The target was 7,8-dihydroneopterin aldolase, an enzyme of folate biosynthesis. The site, approached here by an antibody Fv, was a largely helical surface with adjoining loops and strands and many charged side chains.

Target sequence: MDRITLTGVTAVGHHGVFDFERREGQPFVVDAVLYLDFAKAAESDDVRDTAHYGEVAQRITEWISGEPLNLIEALAVRIADSLLSEFRLEAVDVTVHKPQAPIEVPFGDVAVSVHRTRSDRRRDNADRDSSDRDNGERPAQGEAA

Starting Fv: VH: QVQLQESGPGLVKPSETLSLTCTVSGGSISDKEWHWVRQAPGKGLEWLGVIGNGGYTKYNTPFTSRLTISVDTSKNQFSLKLSSVTAADTAVYYCARLSLEGFDHWGQGTLVTVSS VL: EIVLTQSPDFQSVTPKEKVTITCRASQSVKNYLHWYQQKPDQSPKLLIPHASTLESGIPSRFSGSGSGTDFTLTINSLEAEDAATYYCQQDYTLPFTFGQGTKLEIK

All structures and binding effects described here came from computer prediction, not from experiments. Residues were numbered sequentially along each chain, without an antibody numbering scheme. Each design was built on the best one so far, the incumbent, and compared with it.

## Design 1: heavy-chain Asn53Asp

In CDR-H2, heavy-chain Asn53 grazed target Trp63, Arg78 and Ser82. With aspartate there, predicted affinity fell, and the starting Fv remained the incumbent. The variant could not be placed reliably, so no contacts explained the loss. A nearby arginine was evidently not enough to make a negative charge useful.

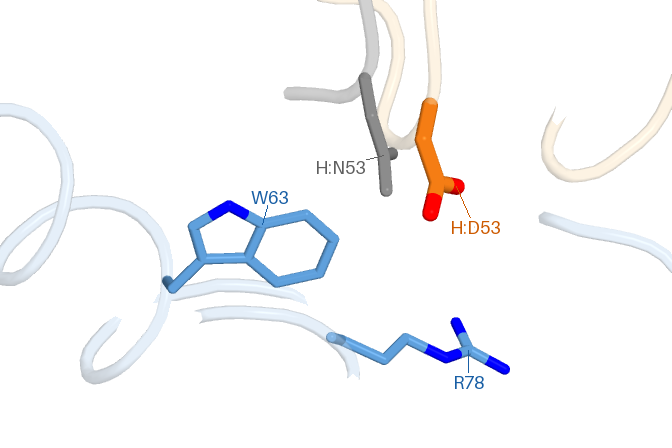
Heavy-chain Asn53Asp near target Trp63 and Arg78, with the old side chain gray, the new one orange and target residues blue. These views use one predicted model apiece and draw its polar contacts as dashes; the description keeps to bonds found in a majority of the models.

## Design 2: heavy-chain Ser99Gly

This substitution removed a CDR-H3 side chain that only brushed target Asn125. The modelled interaction stayed about the same, and serine was retained. Glycine had no consistent partner. Elsewhere, light-chain Gln27 gained a hydrogen bond to target Lys40, and heavy-chain Lys32 no longer sat near target Arg128. The serine side chain probably contributed little at this stage.

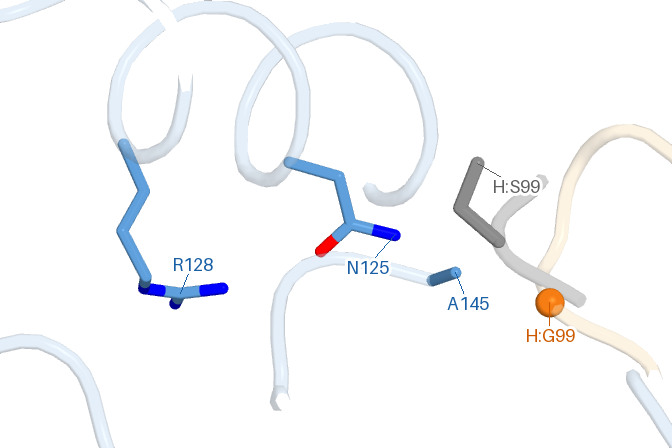
Heavy-chain Ser99Gly with target Asn125, Arg128 and Ala145.

## Design 3: light-chain Thr93Trp

Light-chain Thr93, in CDR-L3, made only marginal contact with target Arg88. Tryptophan was far superior by the score, and this design became the incumbent.

The indole lay against target Leu36, Asp49, Thr50 and Arg88, and the new residue hydrogen-bonded to the backbone of target Arg48. The Fv shifted, costing light-chain Asp91 its salt bridge to target Arg118. A broad ring covering surface that threonine could not reach apparently more than repaid that loss.

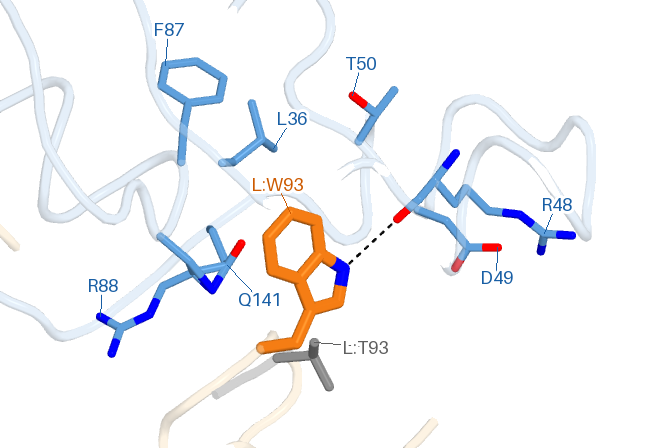
Light-chain Thr93Trp among target Leu36, Arg48, Asp49, Thr50 and Arg88.

## Design 4: heavy-chain Glu33Ala

In the incumbent, heavy-chain Glu33 of CDR-H1 just reached target Ser85. Trimming it to alanine made the modelled interaction much weaker, so glutamate stayed. No dependable pose emerged, and so light a contact did not explain so large a loss. The carboxylate may have mattered through longer-range attraction to this arginine-rich site.

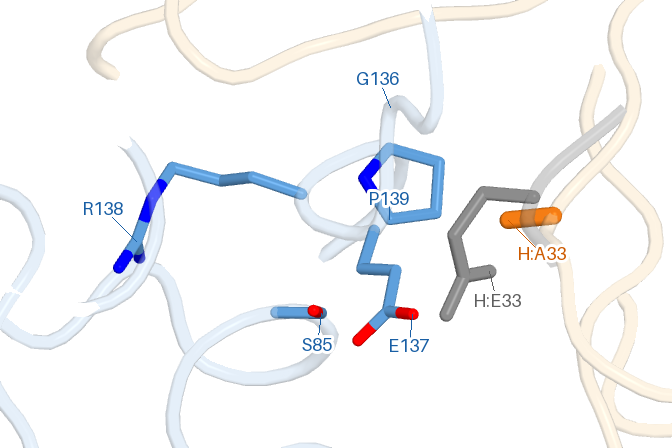
Heavy-chain Glu33Ala laid onto the incumbent's pose, with target Ser85, Glu137 and Arg138.

## Design 5: heavy-chain Asp104His

Heavy-chain Asp104, in CDR-H3, had no persistent contact with the target. Histidine left predicted affinity essentially unchanged and was not adopted. It found no partner either, although the pose moved and light-chain His50 came to rest against target Arg122. In this arrangement, the position seemed peripheral.

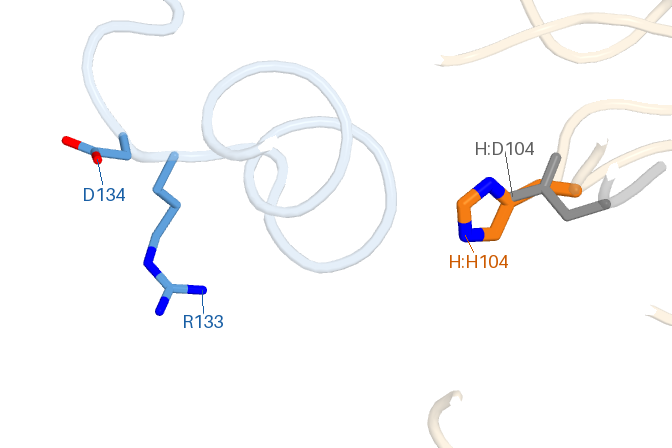
Heavy-chain Asp104His with target Arg133 and Asp134.

## Design 6: light-chain Trp93Ser

Serine replaced the CDR-L3 tryptophan that covered target Leu36, Asp49, Thr50 and Arg88 and bonded to the Arg48 backbone. Predicted affinity fell sharply, and tryptophan was kept.

Serine merely skimmed target Arg88. In the shifted pose, heavy-chain Glu33 and light-chain Asp91 formed salt bridges with target Arg88 and Arg118, respectively, without making up the difference. Both serine and threonine trailed tryptophan badly, which suggested that this patch rewarded a large contact surface.

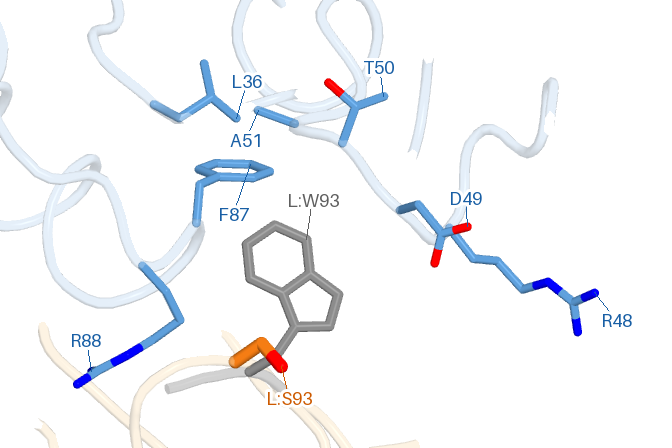
Light-chain Trp93Ser beside target Leu36, Arg48, Asp49, Thr50 and Arg88.

## Design 7: light-chain Tyr92Met

Next door in CDR-L3, light-chain Tyr92 lightly touched target Asp37, Arg88, Glu90 and Arg118. Methionine was expected to hurt binding badly and was discarded. The variant had no reliable pose, leaving the cause open. Possibly the rigid ring supported the loop's shape in a way that a flexible side chain could not.

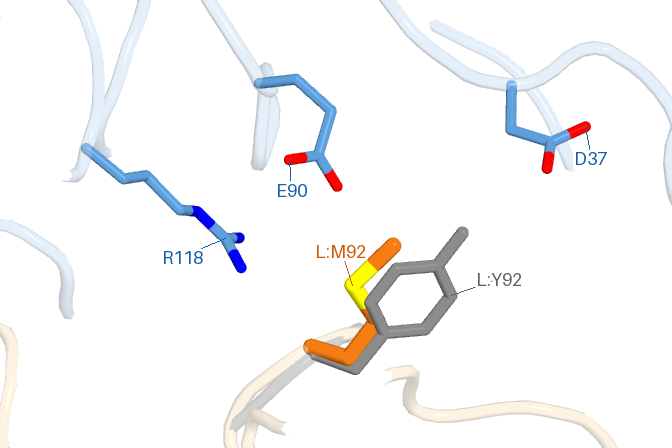
Light-chain Tyr92Met laid onto the incumbent's pose, with target Asp37, Glu90 and Arg118.

## Design 8: light-chain Lys30Tyr

Light-chain Lys30 in CDR-L1 formed a salt bridge with target Glu90. The tyrosine variant was far inferior by the score, so the incumbent stood. Its placement on the target was uncertain. Losing the charge pair was a likely cause, perhaps compounded by the bulk of the ring.

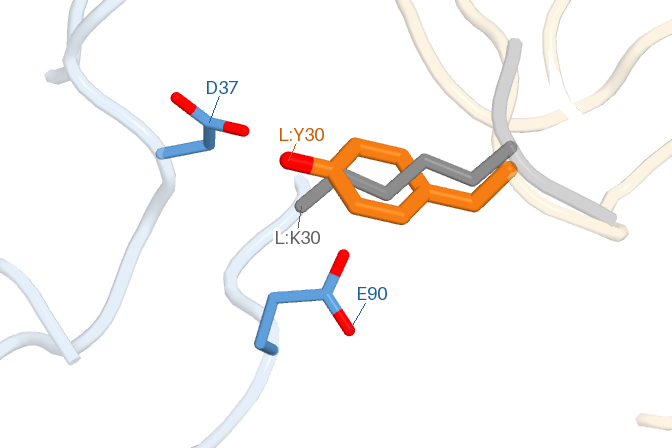
Light-chain Lys30Tyr superimposed on the incumbent's pose, near target Asp37 and Glu90.

## Design 9: light-chain Tyr32Phe

Also in CDR-L1, light-chain Tyr32 hydrogen-bonded to target Glu90 and leaned against both that residue and target Arg118. Phenylalanine removed only the hydroxyl. The modelled interaction became much weaker, and tyrosine stayed. No trustworthy pose resulted, but such a small substitution pointed to the hydroxyl, which may have given a partly buried carboxylate the polar partner it needed.

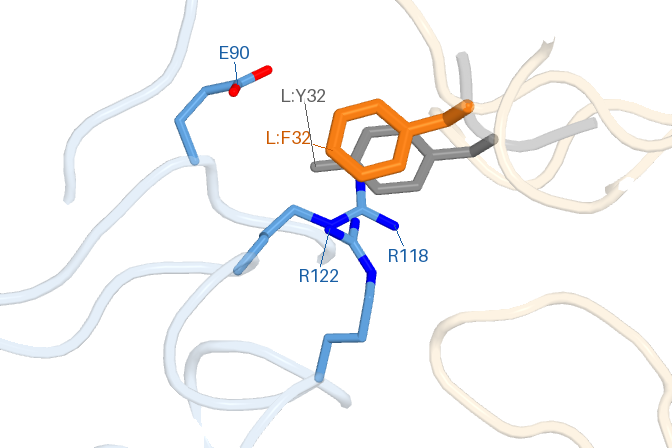
Light-chain Tyr32Phe with target Glu90, Arg118 and Arg122.

## Design 10: heavy-chain Leu100Asp

Heavy-chain Leu100 of CDR-H3 nestled among target Arg118, Arg121, Arg122 and Arg138. Aspartate came out about level by the score, and leucine was retained.

In a shifted pose, aspartate contacted target Arg121 and Arg122 and formed a salt bridge with the former. Light-chain Asp91 regained its bridge to target Arg118, while light-chain Tyr32 lost its packing against target Glu90. Arginine offers both an aliphatic stem and a charged tip, so packing was plausibly traded for electrostatics of similar value.

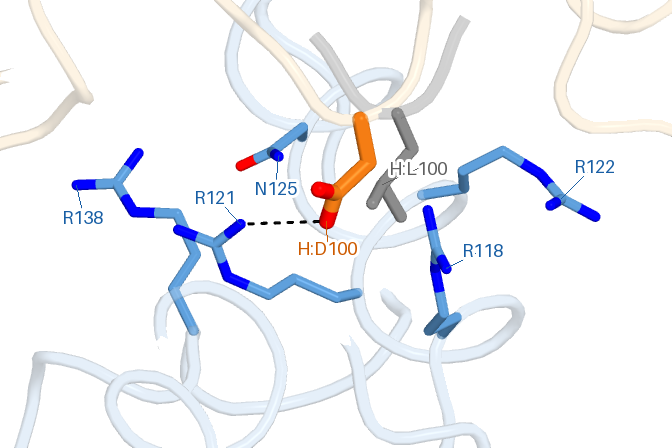
Heavy-chain Leu100Asp among target Arg118, Arg121, Arg122 and Arg138.

## Design 11: heavy-chain Tyr59Arg

Heavy-chain Tyr59 lay in CDR-H2 without a regular target partner. Predicted affinity hardly moved with arginine, which was not carried forward. The pose changed, but the new side chain also stayed out of steady contact, probably explaining why such different chemistry was tolerated.

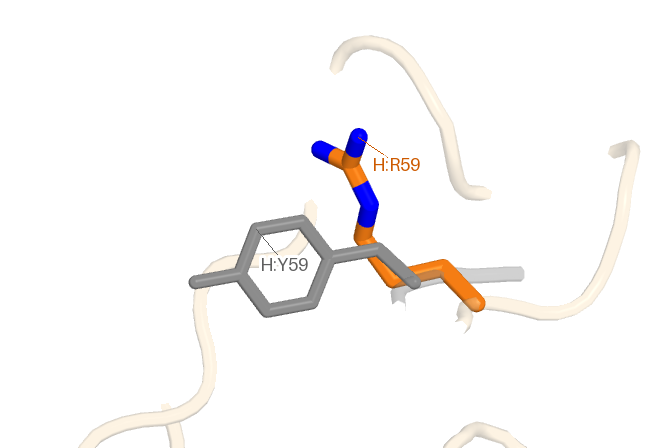
Heavy-chain Tyr59Arg, with no target residue close enough to draw.

## Design 12: heavy-chain Leu98Ser

In CDR-H3, heavy-chain Leu98 made no lasting contact with the target. The modelled interaction got stronger with serine, giving a new incumbent.

Serine did not engage the target either, but the Fv resettled. Heavy-chain Lys32 hydrogen-bonded to target Asn125, heavy-chain Ser99 packed against the same residue, and heavy-chain Leu100 exchanged contact with target Arg122 for target Ser85. The benefit was presumably indirect, with a smaller side chain letting the loop seat differently.

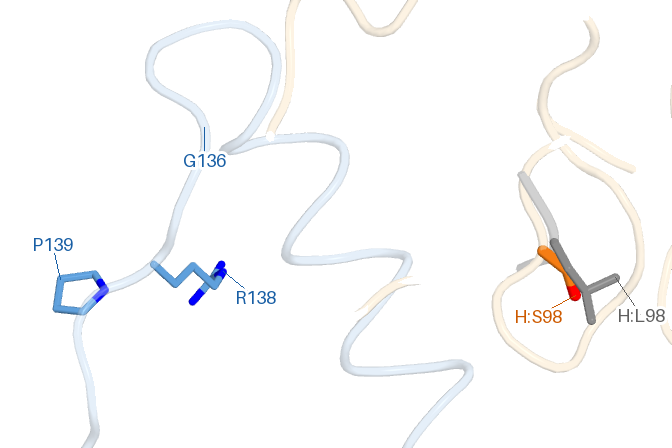
Heavy-chain Leu98Ser with target Gly136, Arg138 and Pro139.

## Design 13: heavy-chain Lys32Glu

Heavy-chain Lys32 in CDR-H1 now hydrogen-bonded to target Asn125 while sitting near the positive charge of target Arg128. Predicted affinity rose on reversing its charge, and this design took over as the incumbent.

Glutamate formed a salt bridge with target Arg128, and turning repulsion into attraction was the simplest explanation. Among other adjustments, heavy-chain Tyr56 gained a hydrogen bond to the backbone of target Ser85 and heavy-chain Arg97 met target Asn125, while heavy-chain Lys58 lost contacts with target Glu55 and Glu86.

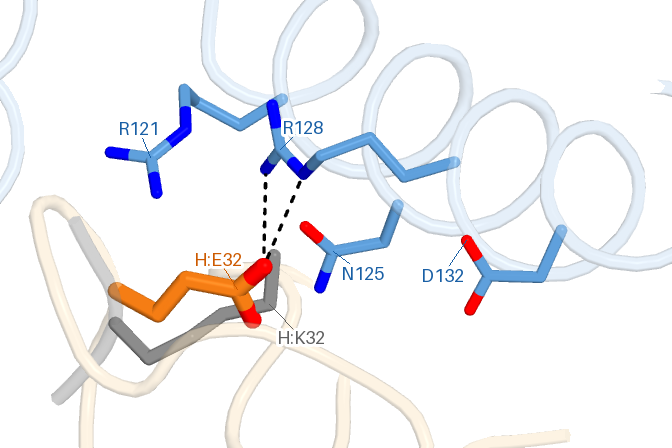
Heavy-chain Lys32Glu near target Arg121, Asn125, Arg128 and Asp132.

## Design 14: light-chain Asp91Trp

Light-chain Asp91 of CDR-L3 hydrogen-bonded through its backbone to target Arg88 and Arg118, and its side chain again formed a salt bridge with the latter. Tryptophan proved far inferior by the score and was rejected.

The backbone bonds survived, but the bridge vanished and the pose shifted, separating heavy-chain Tyr56 from target Ser85. Design 3 had improved despite losing that same bridge, so added bulk probably contributed alongside the missing charge.

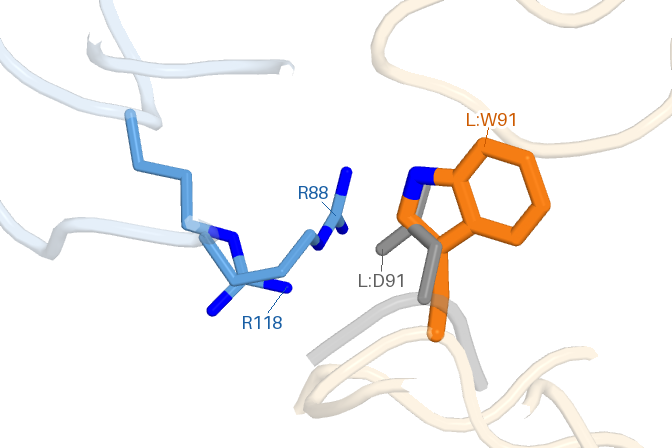
Light-chain Asp91Trp beside target Arg88 and Arg118.

## Design 15: light-chain Lys30Asn

By now, light-chain Lys30 packed against target Asp37 and Glu90 and formed salt bridges with both. Asparagine was expected to hurt binding, so lysine remained.

The amide managed a hydrogen bond to target Glu90, while light-chain Trp93 slipped from target Leu36 and Asp49 and met target Lys40. Together with the tyrosine result, this suggested that the acidic pair favored a positive charge, for which a neutral hydrogen bond was only a partial replacement.

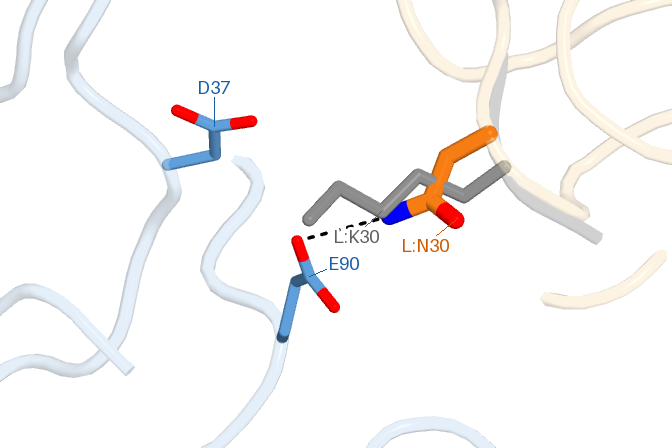
Light-chain Lys30Asn with target Asp37 and Glu90.

## Design 16: heavy-chain Asp104Ile

In this incumbent, heavy-chain Asp104 hydrogen-bonded to target Asn125 and lay near the like charge of target Asp129. Isoleucine weakened the modelled interaction and was not kept.

It made no stable target contact, and heavy-chain Arg97 left target Asn125 and ended up near positively charged target Arg128. These changes apparently outweighed any relief of repulsion between the aspartates. Histidine had been tolerated here earlier, but in a background where there was no hydrogen bond to the target to lose.

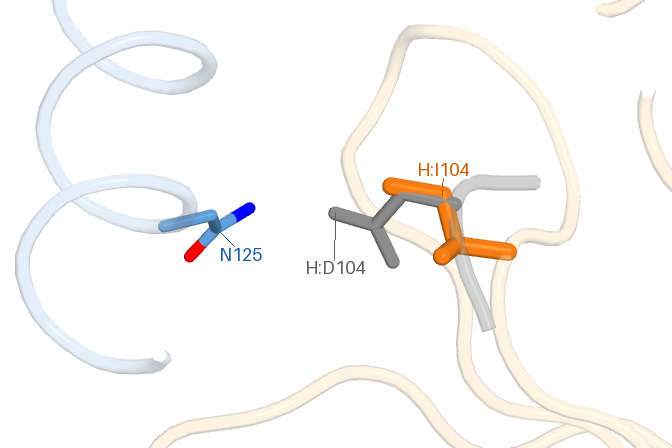
Heavy-chain Asp104Ile near target Asn125.

## What the target wanted from a binder

The best Fv was design 13, carrying light-chain Thr93Trp + heavy-chain Leu98Ser + heavy-chain Lys32Glu. Its predicted affinity was far above that of the start, and its interface was modelled with confidence.

Final Fv: VH: QVQLQESGPGLVKPSETLSLTCTVSGGSISDEEWHWVRQAPGKGLEWLGVIGNGGYTKYNTPFTSRLTISVDTSKNQFSLKLSSVTAADTAVYYCARSSLEGFDHWGQGTLVTVSS VL: EIVLTQSPDFQSVTPKEKVTITCRASQSVKNYLHWYQQKPDQSPKLLIPHASTLESGIPSRFSGSGSGTDFTLTINSLEAEDAATYYCQQDYWLPFTFGQGTKLEIK

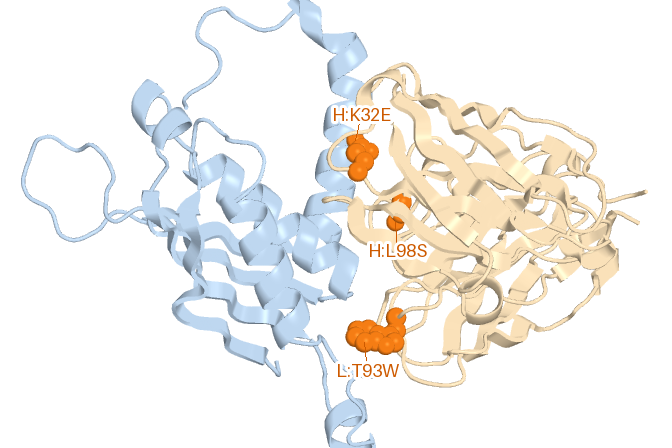
The whole final complex, with the target pale blue, the binder pale orange and side chains differing from the start as orange spheres.

On the light chain, the predictions favored a large aromatic at position 93 against target Leu36, Asp49, Thr50 and Arg88, and a positive charge at 30 facing target Asp37 and Glu90. They also favored a compact acid at light-chain 91 beside target Arg118, and tyrosines at light-chain 32 and 92.

On the heavy chain, they favored glutamates at 32, opposite target Arg128, and at 33, beside target Ser85. Serine was preferred to leucine at heavy-chain 98, asparagine to aspartate at 53, and aspartate to isoleucine at 104. Heavy-chain 100 accepted either leucine or aspartate among the target's arginines.

The things to avoid, by these predictions, were shrinking light-chain Trp93, neutralizing light-chain Lys30, removing the hydroxyl of light-chain Tyr32 and crowding light-chain 91. Faint contact was also no guarantee that a residue could be replaced, as heavy-chain Glu33 and light-chain Tyr92 showed.